A nanobody against a bacterial carrier domain-containing protein

The binder covers a largely helical surface of a bacterial carrier domain-containing protein, where nonpolar side chains lie among acidic ones and loops form the rim. All structures and effects described here come from computation, not experiment.

Target: MNNIETKCVQLFSKIMGVPAKSIGDHSSPDTIEEWDSLLHVELIANLEKTFSIQISPEEGIELEDFKSIVSIVENKLH

Starting nanobody: QVQLVESGGGLVQPGGSLRLSCVDSRSFSNVLYWNWYRQAPGKERELVAALAINGRTSYADSVKGRFTISRDNAKNTVYLQMRDLKPEDTAVYYCNLRLLGRRGENPWGQGTQVTVSS

The two are predicted to dock like this:
Amino acid sequence: MNNIETKCVQLFSKIMGVPAKSIGDHSSPDTIEEWDSLLHVELIANLEKTFSIQISPEEGIELEDFKSIVSIVENKLH
Amino acid sequence: QVQLVESGGGLVQPGGSLRLSCVDSRSFSNVLYWNWYRQAPGKERELVAALAINGRTSYADSVKGRFTISRDNAKNTVYLQMRDLKPEDTAVYYCNLRLLGRRGENPWGQGTQVTVSS
Repeated sequence: MNNIETKCVQLFSKIMGVPAKSIGDHSSPDTIEEWDSLLHVELIANLEKTFSIQISPEEGIELEDFKSIVSIVENKLH
Repeated sequence: QVQLVESGGGLVQPGGSLRLSCVDSRSFSNVLYWNWYRQAPGKERELVAALAINGRTSYADSVKGRFTISRDNAKNTVYLQMRDLKPEDTAVYYCNLRLLGRRGENPWGQGTQVTVSS
């Protein structure tokens, strides 16, 4: 599937419990109240599973917004 | 005031064991990871073990199978159980918290020395 961003939006929406349409490049823990520590690490685990990639704890802390989430998945798949 | 306090370091022979403790007196919220790092003389600090808020652990390859990270929530204490210690494990060990948020300051302890020498 060449639709990485679409999968990320759907996964993020499911994990965080927010509407997909409310998710933008600058969505972050500061702008999404639901985005807490537990859901952050659950999101990382689900990204790893969905895309068959590995994200280290140090990489996970760098994922400060939705744009960075899409970027790391793209980088890991290339 | 010191907010993370490591203890349990010392001098041990190769093959020995130590258990490090790190007490979090501030009960920080929004923790992503409880970490142990180490820094040997002349080397960069390296991540040794991490415990995620969801209970998942990860370890550096050099310590996998020998070190175990765990936490006691009631005591706000994270542990590093070290077994089968080797001279190359000699370092200052630091505990560290990684907090969620773009402005999160990640508190560090002052470190505890582990020396593995025959």

Residues are numbered sequentially along each chain, not by an antibody scheme. Mutations are always in the binder, whose recognition loops are CDR1, CDR2 and CDR3. The baseline is the best design so far, initially the starting nanobody.

Round 1. Q: Should I expect Leu32→Phe/Ile53→Thr to leave binding intact, or change it? A: Change it, for the worse by prediction, so the baseline stays. Leu32 in CDR1 rests against target Ser37 and His40, and Ile53 in CDR2 against target Ser37, Leu38 and Val41. The variant cannot be placed reliably. Polar threonine may suit that greasy patch poorly, but neither mutation is tested alone.

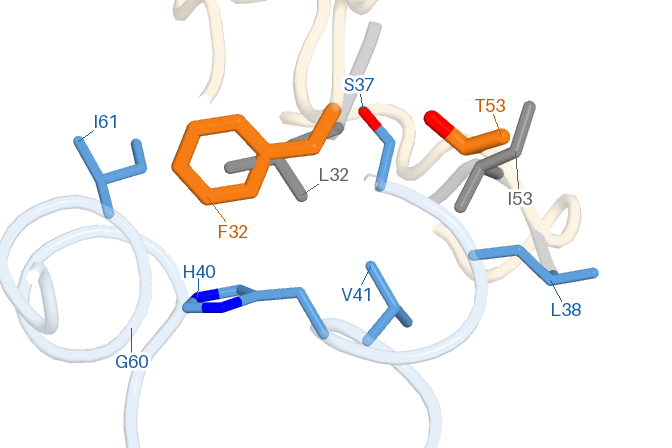
Leu32→Phe/Ile53→Thr near target Ser37, Leu38, His40 and Val41, with old side chains gray, new ones orange and target residues blue. Throughout, dashed lines are the polar contacts of just the one model drawn; the text goes by what most predictions agree on, which may be fewer bonds.

Round 2. Q: Would Tyr33→Glu/Asn54→Val/Arg102→Leu be preferred over the baseline? A: No, the baseline is predicted to bind better and is kept. Tyr33 in CDR1 touches target Pro57, Asn54 in CDR2 touches target Val41, and Arg102 in CDR3 grazes target Asp30 and Glu64. No dependable pose emerges. Adding an acid and removing a base plausibly works against this acidic surface.

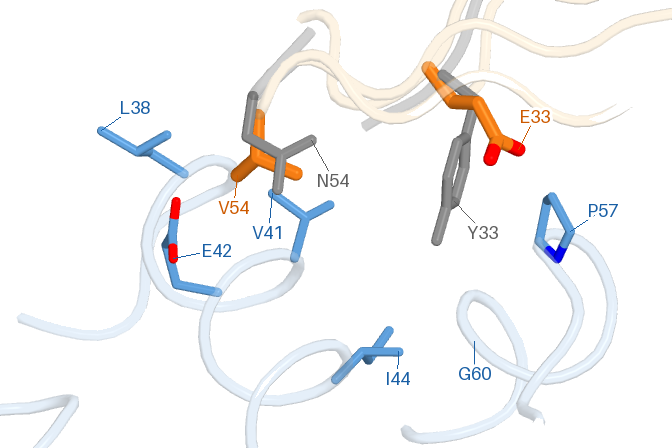
Asn54→Val/Tyr33→Glu overlaid on the baseline's pose, near target Val41, Glu42 and Pro57.

Round 3. Q: Does Val31→Thr/Leu100→Met leave binding unchanged? A: Yes, predicted binding is about the same, and the baseline stays. In CDR1, Val31's backbone hydrogen bond to target Ser37 fades to a faint touch. In CDR3, Met100 keeps leucine's contacts with target Pro29, Trp35 and Asp36, trading His40 for Ser37. Flexible, nonpolar methionine seems a fair substitute.

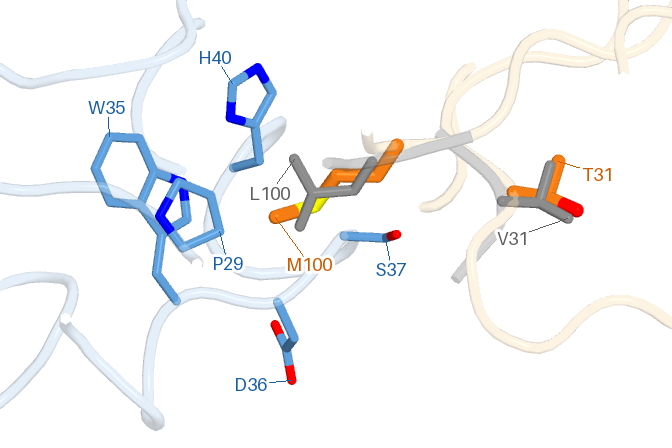
Leu100→Met/Val31→Thr near target Pro29, Trp35, Asp36 and Ser37.

Round 4. Q: Would Leu32→Glu/Arg56→Lys/Arg98→Glu leave the binder binding any differently? A: Yes, more weakly in the model, so the mutations are dropped. In the baseline, Leu32 meets target Ser37 and His40, Arg56 in CDR2 brushes target Glu48, and Arg98 in CDR3 lies against target Ile61. The variant's placement is uncertain. Its glutamates probably pay a price for shedding water at these close contacts.

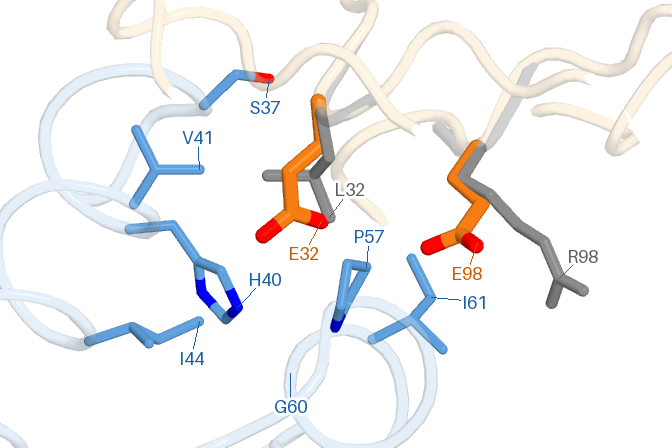
Arg98→Glu/Leu32→Glu overlaid on the baseline's pose, near target Ser37, His40 and Ile61.

Round 5. Q: Should I expect Tyr33→Arg/Leu100→Tyr to leave binding intact, or change it? A: The prediction is a change for the worse, and the baseline stands. No trustworthy pose is found. Arginine removes the ring that meets target Pro57, while tyrosine may fit badly where leucine nestles among target Pro29, Trp35, Asp36 and His40. Either could be responsible.

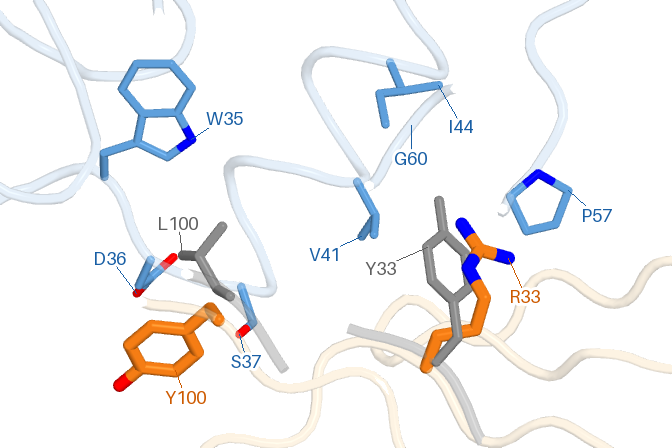
Tyr33→Arg/Leu100→Tyr overlaid on the baseline's pose, near target Trp35, Asp36 and Pro57.

Round 6. Q: Would Ser58→Tyr/Asn106→Thr be preferred over the baseline? A: Yes, it is predicted to bind better and becomes the baseline. Position 58 in CDR2 still touches target Pro57, now with an aromatic side chain, a common partner for proline. Position 106 in CDR3 has no lasting contact before or after, but binder Arg103 newly reaches target Glu64. The ring is a plausible contributor, though it is not isolated.

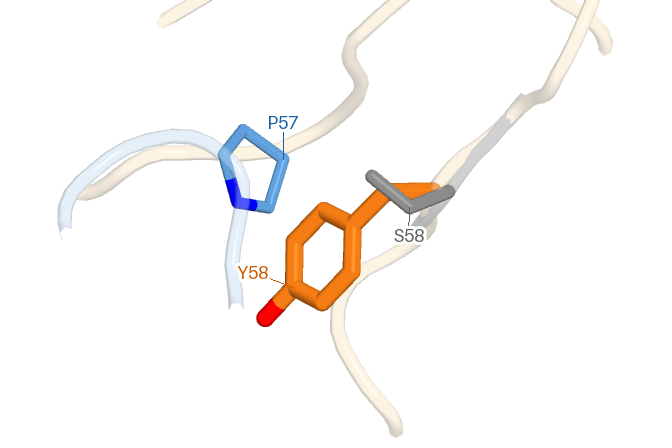
Ser58→Tyr beside target Pro57.

Round 7. Q: Does Tyr33→Leu/Arg103→Tyr leave binding unchanged? A: No, predicted binding falls sharply, and the baseline is retained. Tyr33 covers target Pro57 and Ile61 in this baseline, while Arg103 in CDR3 forms a salt bridge with target Glu64. The variant gives up both the broad ring at 33 and the charge at 103, which may explain why it has no reliable pose.

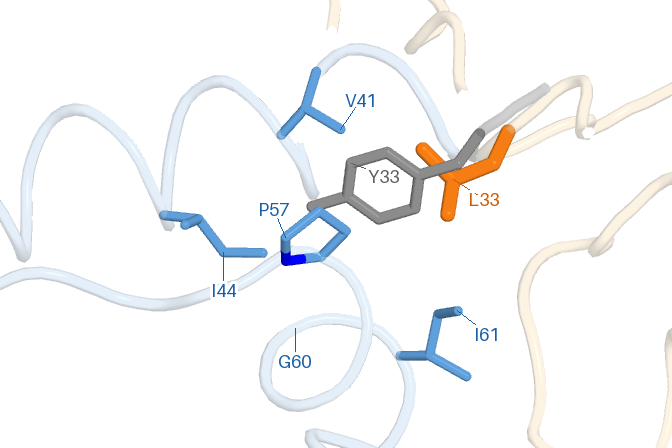
Tyr33→Leu near target Ile44, Pro57 and Ile61.

Round 8. Q: Would Leu32→Phe/Arg98→Gly leave the binder binding any differently? A: Yes, more strongly by prediction, and both mutations carry forward. Phe32 keeps target Ser37 and His40 and extends to Val41, Gly60 and Ile61, while Gly98 only skims the Ile61 that arginine leaned on. Losing the arginine may make room for the ring. Phe32 also appears in round 1, so its effect seems to depend on the accompanying changes.

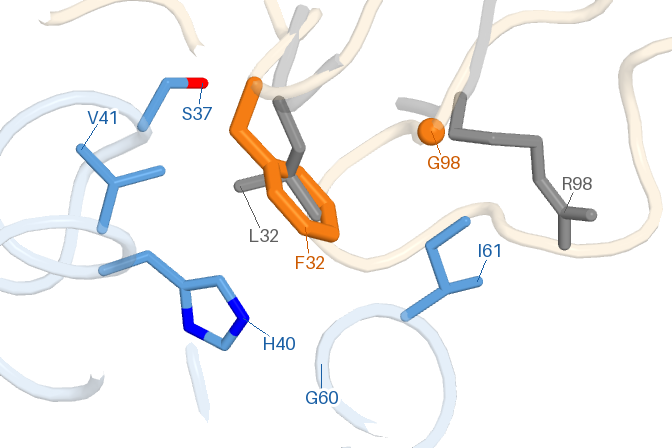
Leu32→Phe/Arg98→Gly near target His40, Val41, Gly60 and Ile61.

Round 9. Q: Should I expect Phe32→Pro/Tyr33→Phe/Ala52→Ser to leave binding intact, or change it? A: Change it, much for the worse in the model, so the baseline stays. The variant finds no convincing placement. Proline removes Phe32's broad contact and may bend CDR1, position 33 loses its hydroxyl, and CDR2 position 52 turns polar beside target Val41. These effects cannot be separated.

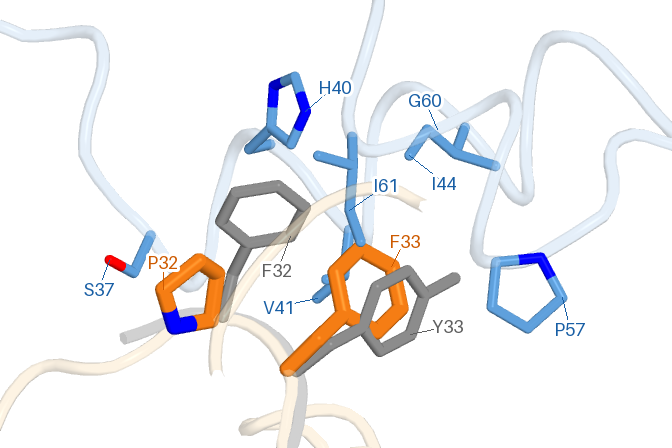
Phe32→Pro/Tyr33→Phe overlaid on the baseline's pose, near target His40, Pro57 and Ile61.

Round 10. Q: Would Val31→Asn/Leu100→Ile be preferred over the baseline? A: No, the baseline is predicted to bind far better and is kept. Asn31 retains the backbone hydrogen bond to target Ser37, and binder Ser29 adds another. Ile100 meets target Pro29, Trp35, Asp36 and His40, just as leucine does. The contacts do not explain the loss.

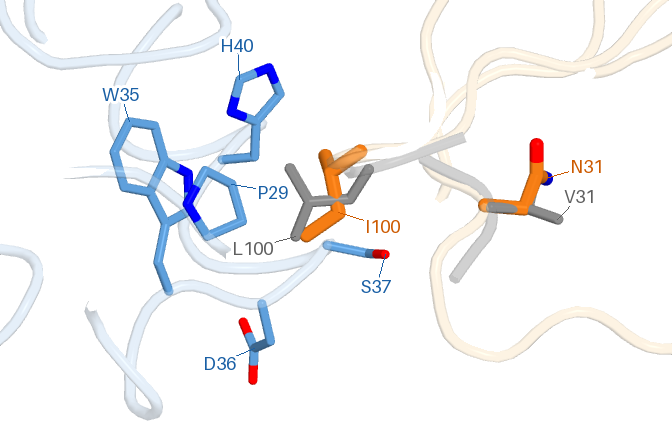
Leu100→Ile/Val31→Asn near target Pro29, Trp35, Ser37 and His40.

Round 11. Q: Does Asn35→Asp/Ile53→Val leave binding unchanged? A: No, computed binding goes down, and the baseline holds. Position 35 in CDR1 still only brushes target Pro57 and Ile61, and Val53 keeps target Ser37, Leu38 and Val41. With the partners unchanged, the cause is unclear, though a partly buried charge or valine's smaller surface could matter.

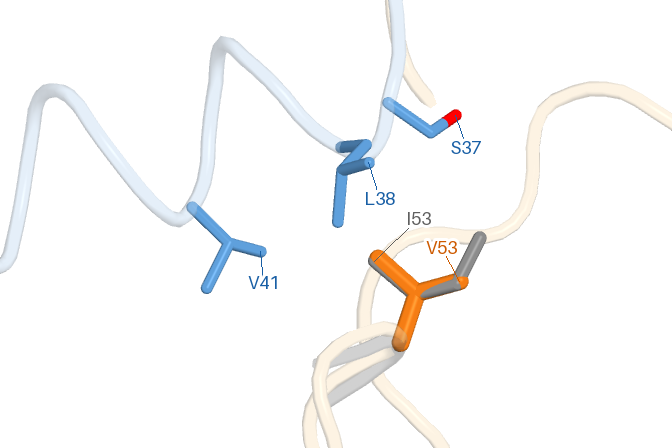
Ile53→Val near target Ser37, Leu38 and Val41.

Round 12. Q: Would Leu100→Thr/Arg103→Met leave the binder binding any differently? A: Yes, it is expected to bind much more weakly and is set aside. Thr100 touches target Pro29, Ser37 and His40 but loses Trp35 and Asp36. Position 103 has no stable contact in either this baseline or the variant. Short, polar threonine is therefore the likelier cause, although the lost positive charge may contribute.

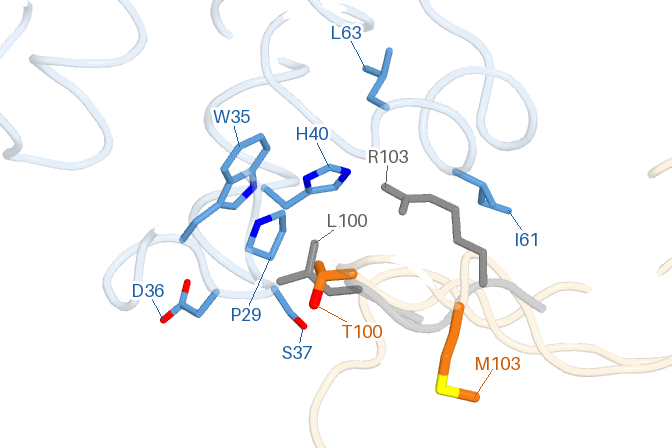
Leu100→Thr/Arg103→Met near target Pro29, Trp35, Asp36 and His40.

Round 13. Q: Should I expect Asn30→Asp/Phe32→Leu/Tyr58→Trp to leave binding intact, or change it? A: Change it, for the better by prediction, making this the baseline. Binder Asp30 in CDR1 keeps the backbone hydrogen bond to target Ser37. Leu32 holds phenylalanine's partners except Gly60, and Trp58 offers target Pro57 a larger ring. Binder Arg56 gains target Ala45 and binder Glu105 gains target Ile61, while Ile53 loses target Leu38. No single mutation can claim the improvement.

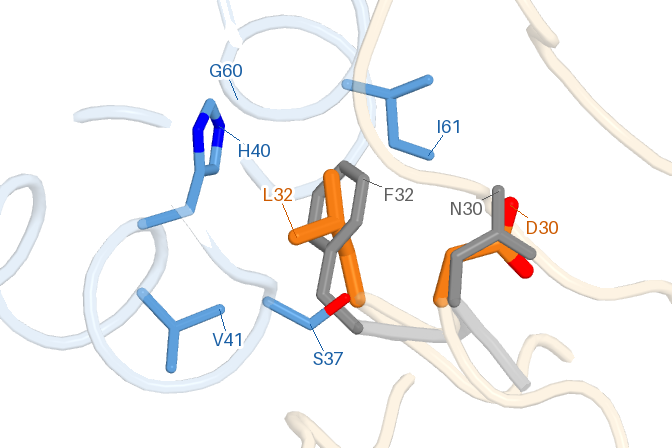
Phe32→Leu/Asn30→Asp near target Ser37, His40, Val41 and Ile61.

Round 14. Q: Would Leu32→Ile/Tyr33→Trp/Leu99→Met be preferred over the baseline? A: No, the baseline has much better predicted binding and remains. Ile32 keeps only target His40, losing Ser37, Val41 and Ile61. Trp33 still covers target Pro57 and Ile61, and CDR3 position 99 still grazes Ile61. Ile53 regains target Leu38, but Asn54 loses its hydrogen bond to target Glu42 and Arg56 leaves target Ala45. The altered CDR1 shapes may shift the whole fit.

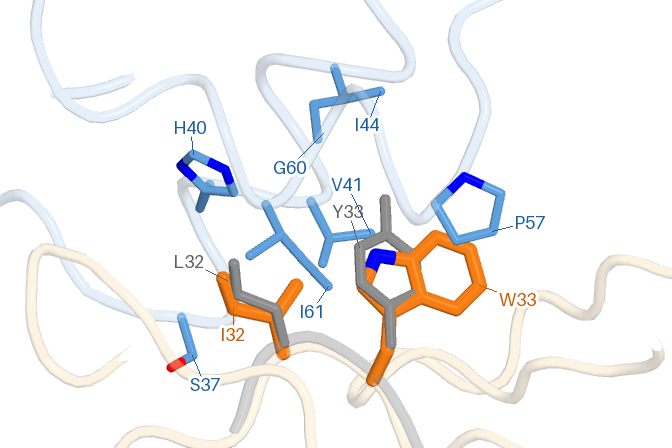
Leu32→Ile/Tyr33→Trp near target His40, Val41, Pro57 and Ile61.

Round 15. Q: Does Leu32→Ser/Arg56→Glu leave binding unchanged? A: No, modelled binding drops, so neither mutation is kept. Ser32 scarcely reaches leucine's partners, and Glu56 forfeits the salt bridge to target Glu48 and most contact with Ala45. Binder Glu105 also leaves target Ile61. New contacts from binder Tyr33 to target Val41, Ile53 to target Leu38 and framework Tyr37 to target Glu58 apparently fail to compensate.

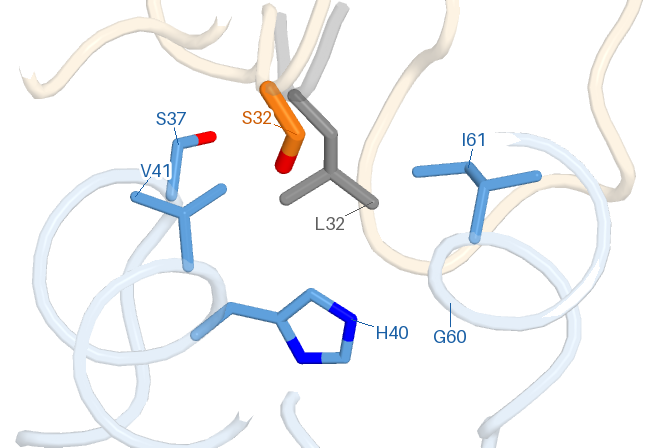
Leu32→Ser near target Ser37, His40, Val41 and Ile61.

Round 16. Q: Would Val31→Ala/Tyr33→Pro leave the binder binding any differently? A: Yes, far more weakly in the prediction, and the baseline stays. The variant has no credible pose. Alanine could in principle keep the backbone bond to target Ser37, so suspicion falls on proline, which removes the aromatic cover over target Pro57 and Ile61 and constrains the loop.

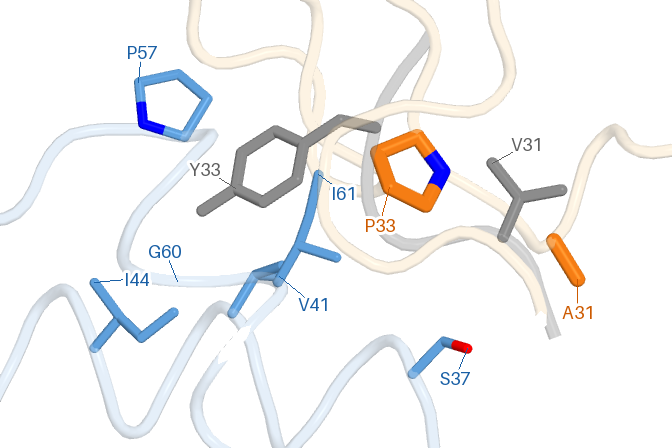
Tyr33→Pro/Val31→Ala overlaid on the baseline's pose, near target Ser37, Pro57 and Ile61.

Round 17. Q: Should I expect Leu32→Ser/Gly101→Arg to leave binding intact, or change it? A: Change it, for the worse as computed, leaving the baseline in place. In CDR3, Gly101 only skims target Pro29, Ile61 and Glu64, whereas Arg101 lies against Pro29 and hydrogen-bonds to its backbone. Ser32, however, loses target Ile61 and hardly meets Ser37, His40 or Val41. Binder Tyr33, Tyr37, Ile53 and Glu105 shift as in round 15, pointing to the shared serine as the likely cause.

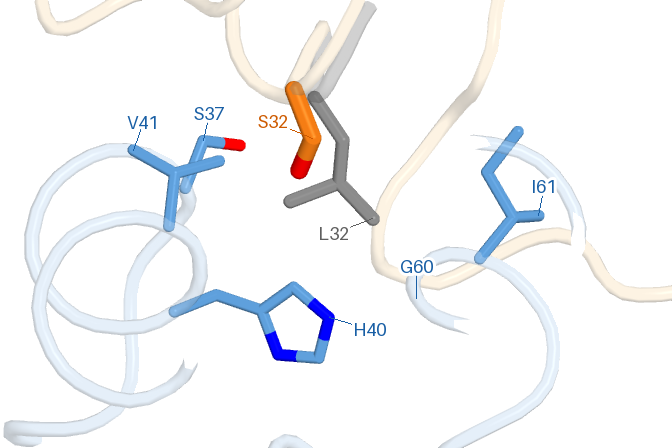
Leu32→Ser beside target Ser37, His40 and Val41.

The best design comes from round 13. It differs from the start by Asn30→Asp/Ser58→Trp/Arg98→Gly/Asn106→Thr, has a confidently modelled interface and is predicted to bind far better.

Final nanobody: QVQLVESGGGLVQPGGSLRLSCVDSRSFSDVLYWNWYRQAPGKERELVAALAINGRTWYADSVKGRFTISRDNAKNTVYLQMRDLKPEDTAVYYCNLGLLGRRGETPWGQGTQVTVSS

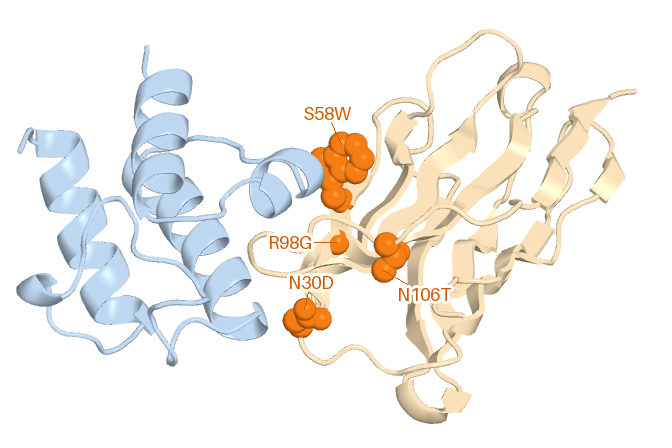
The final complex, with the target pale blue, the binder pale orange and side chains that differ from the start as orange spheres.

The predictions favor a nonpolar center: leucine, or in some settings phenylalanine, at binder position 32 against target Ser37, His40, Val41 and Ile61; Tyr33 over target Pro57 and Ile61; and Ile53 against target Val41. They also favor an aromatic ring at 58 beside target Pro57, and leucine or methionine at 100 by target Pro29 and Trp35. Around this center, the backbone at 30 and 31 bonds to target Ser37, Asn54 bonds to target Glu42, and Arg56 and Arg102 pair with target Glu48 and Asp30, respectively.

Because the mutations come in groups, these preferences are inferences. The predictions argue against replacing Tyr33, shrinking Ile53, or putting serine, glutamate, proline or isoleucine at 32. They likewise disfavor threonine, isoleucine or tyrosine at 100, and an acid at 56 facing target Glu48.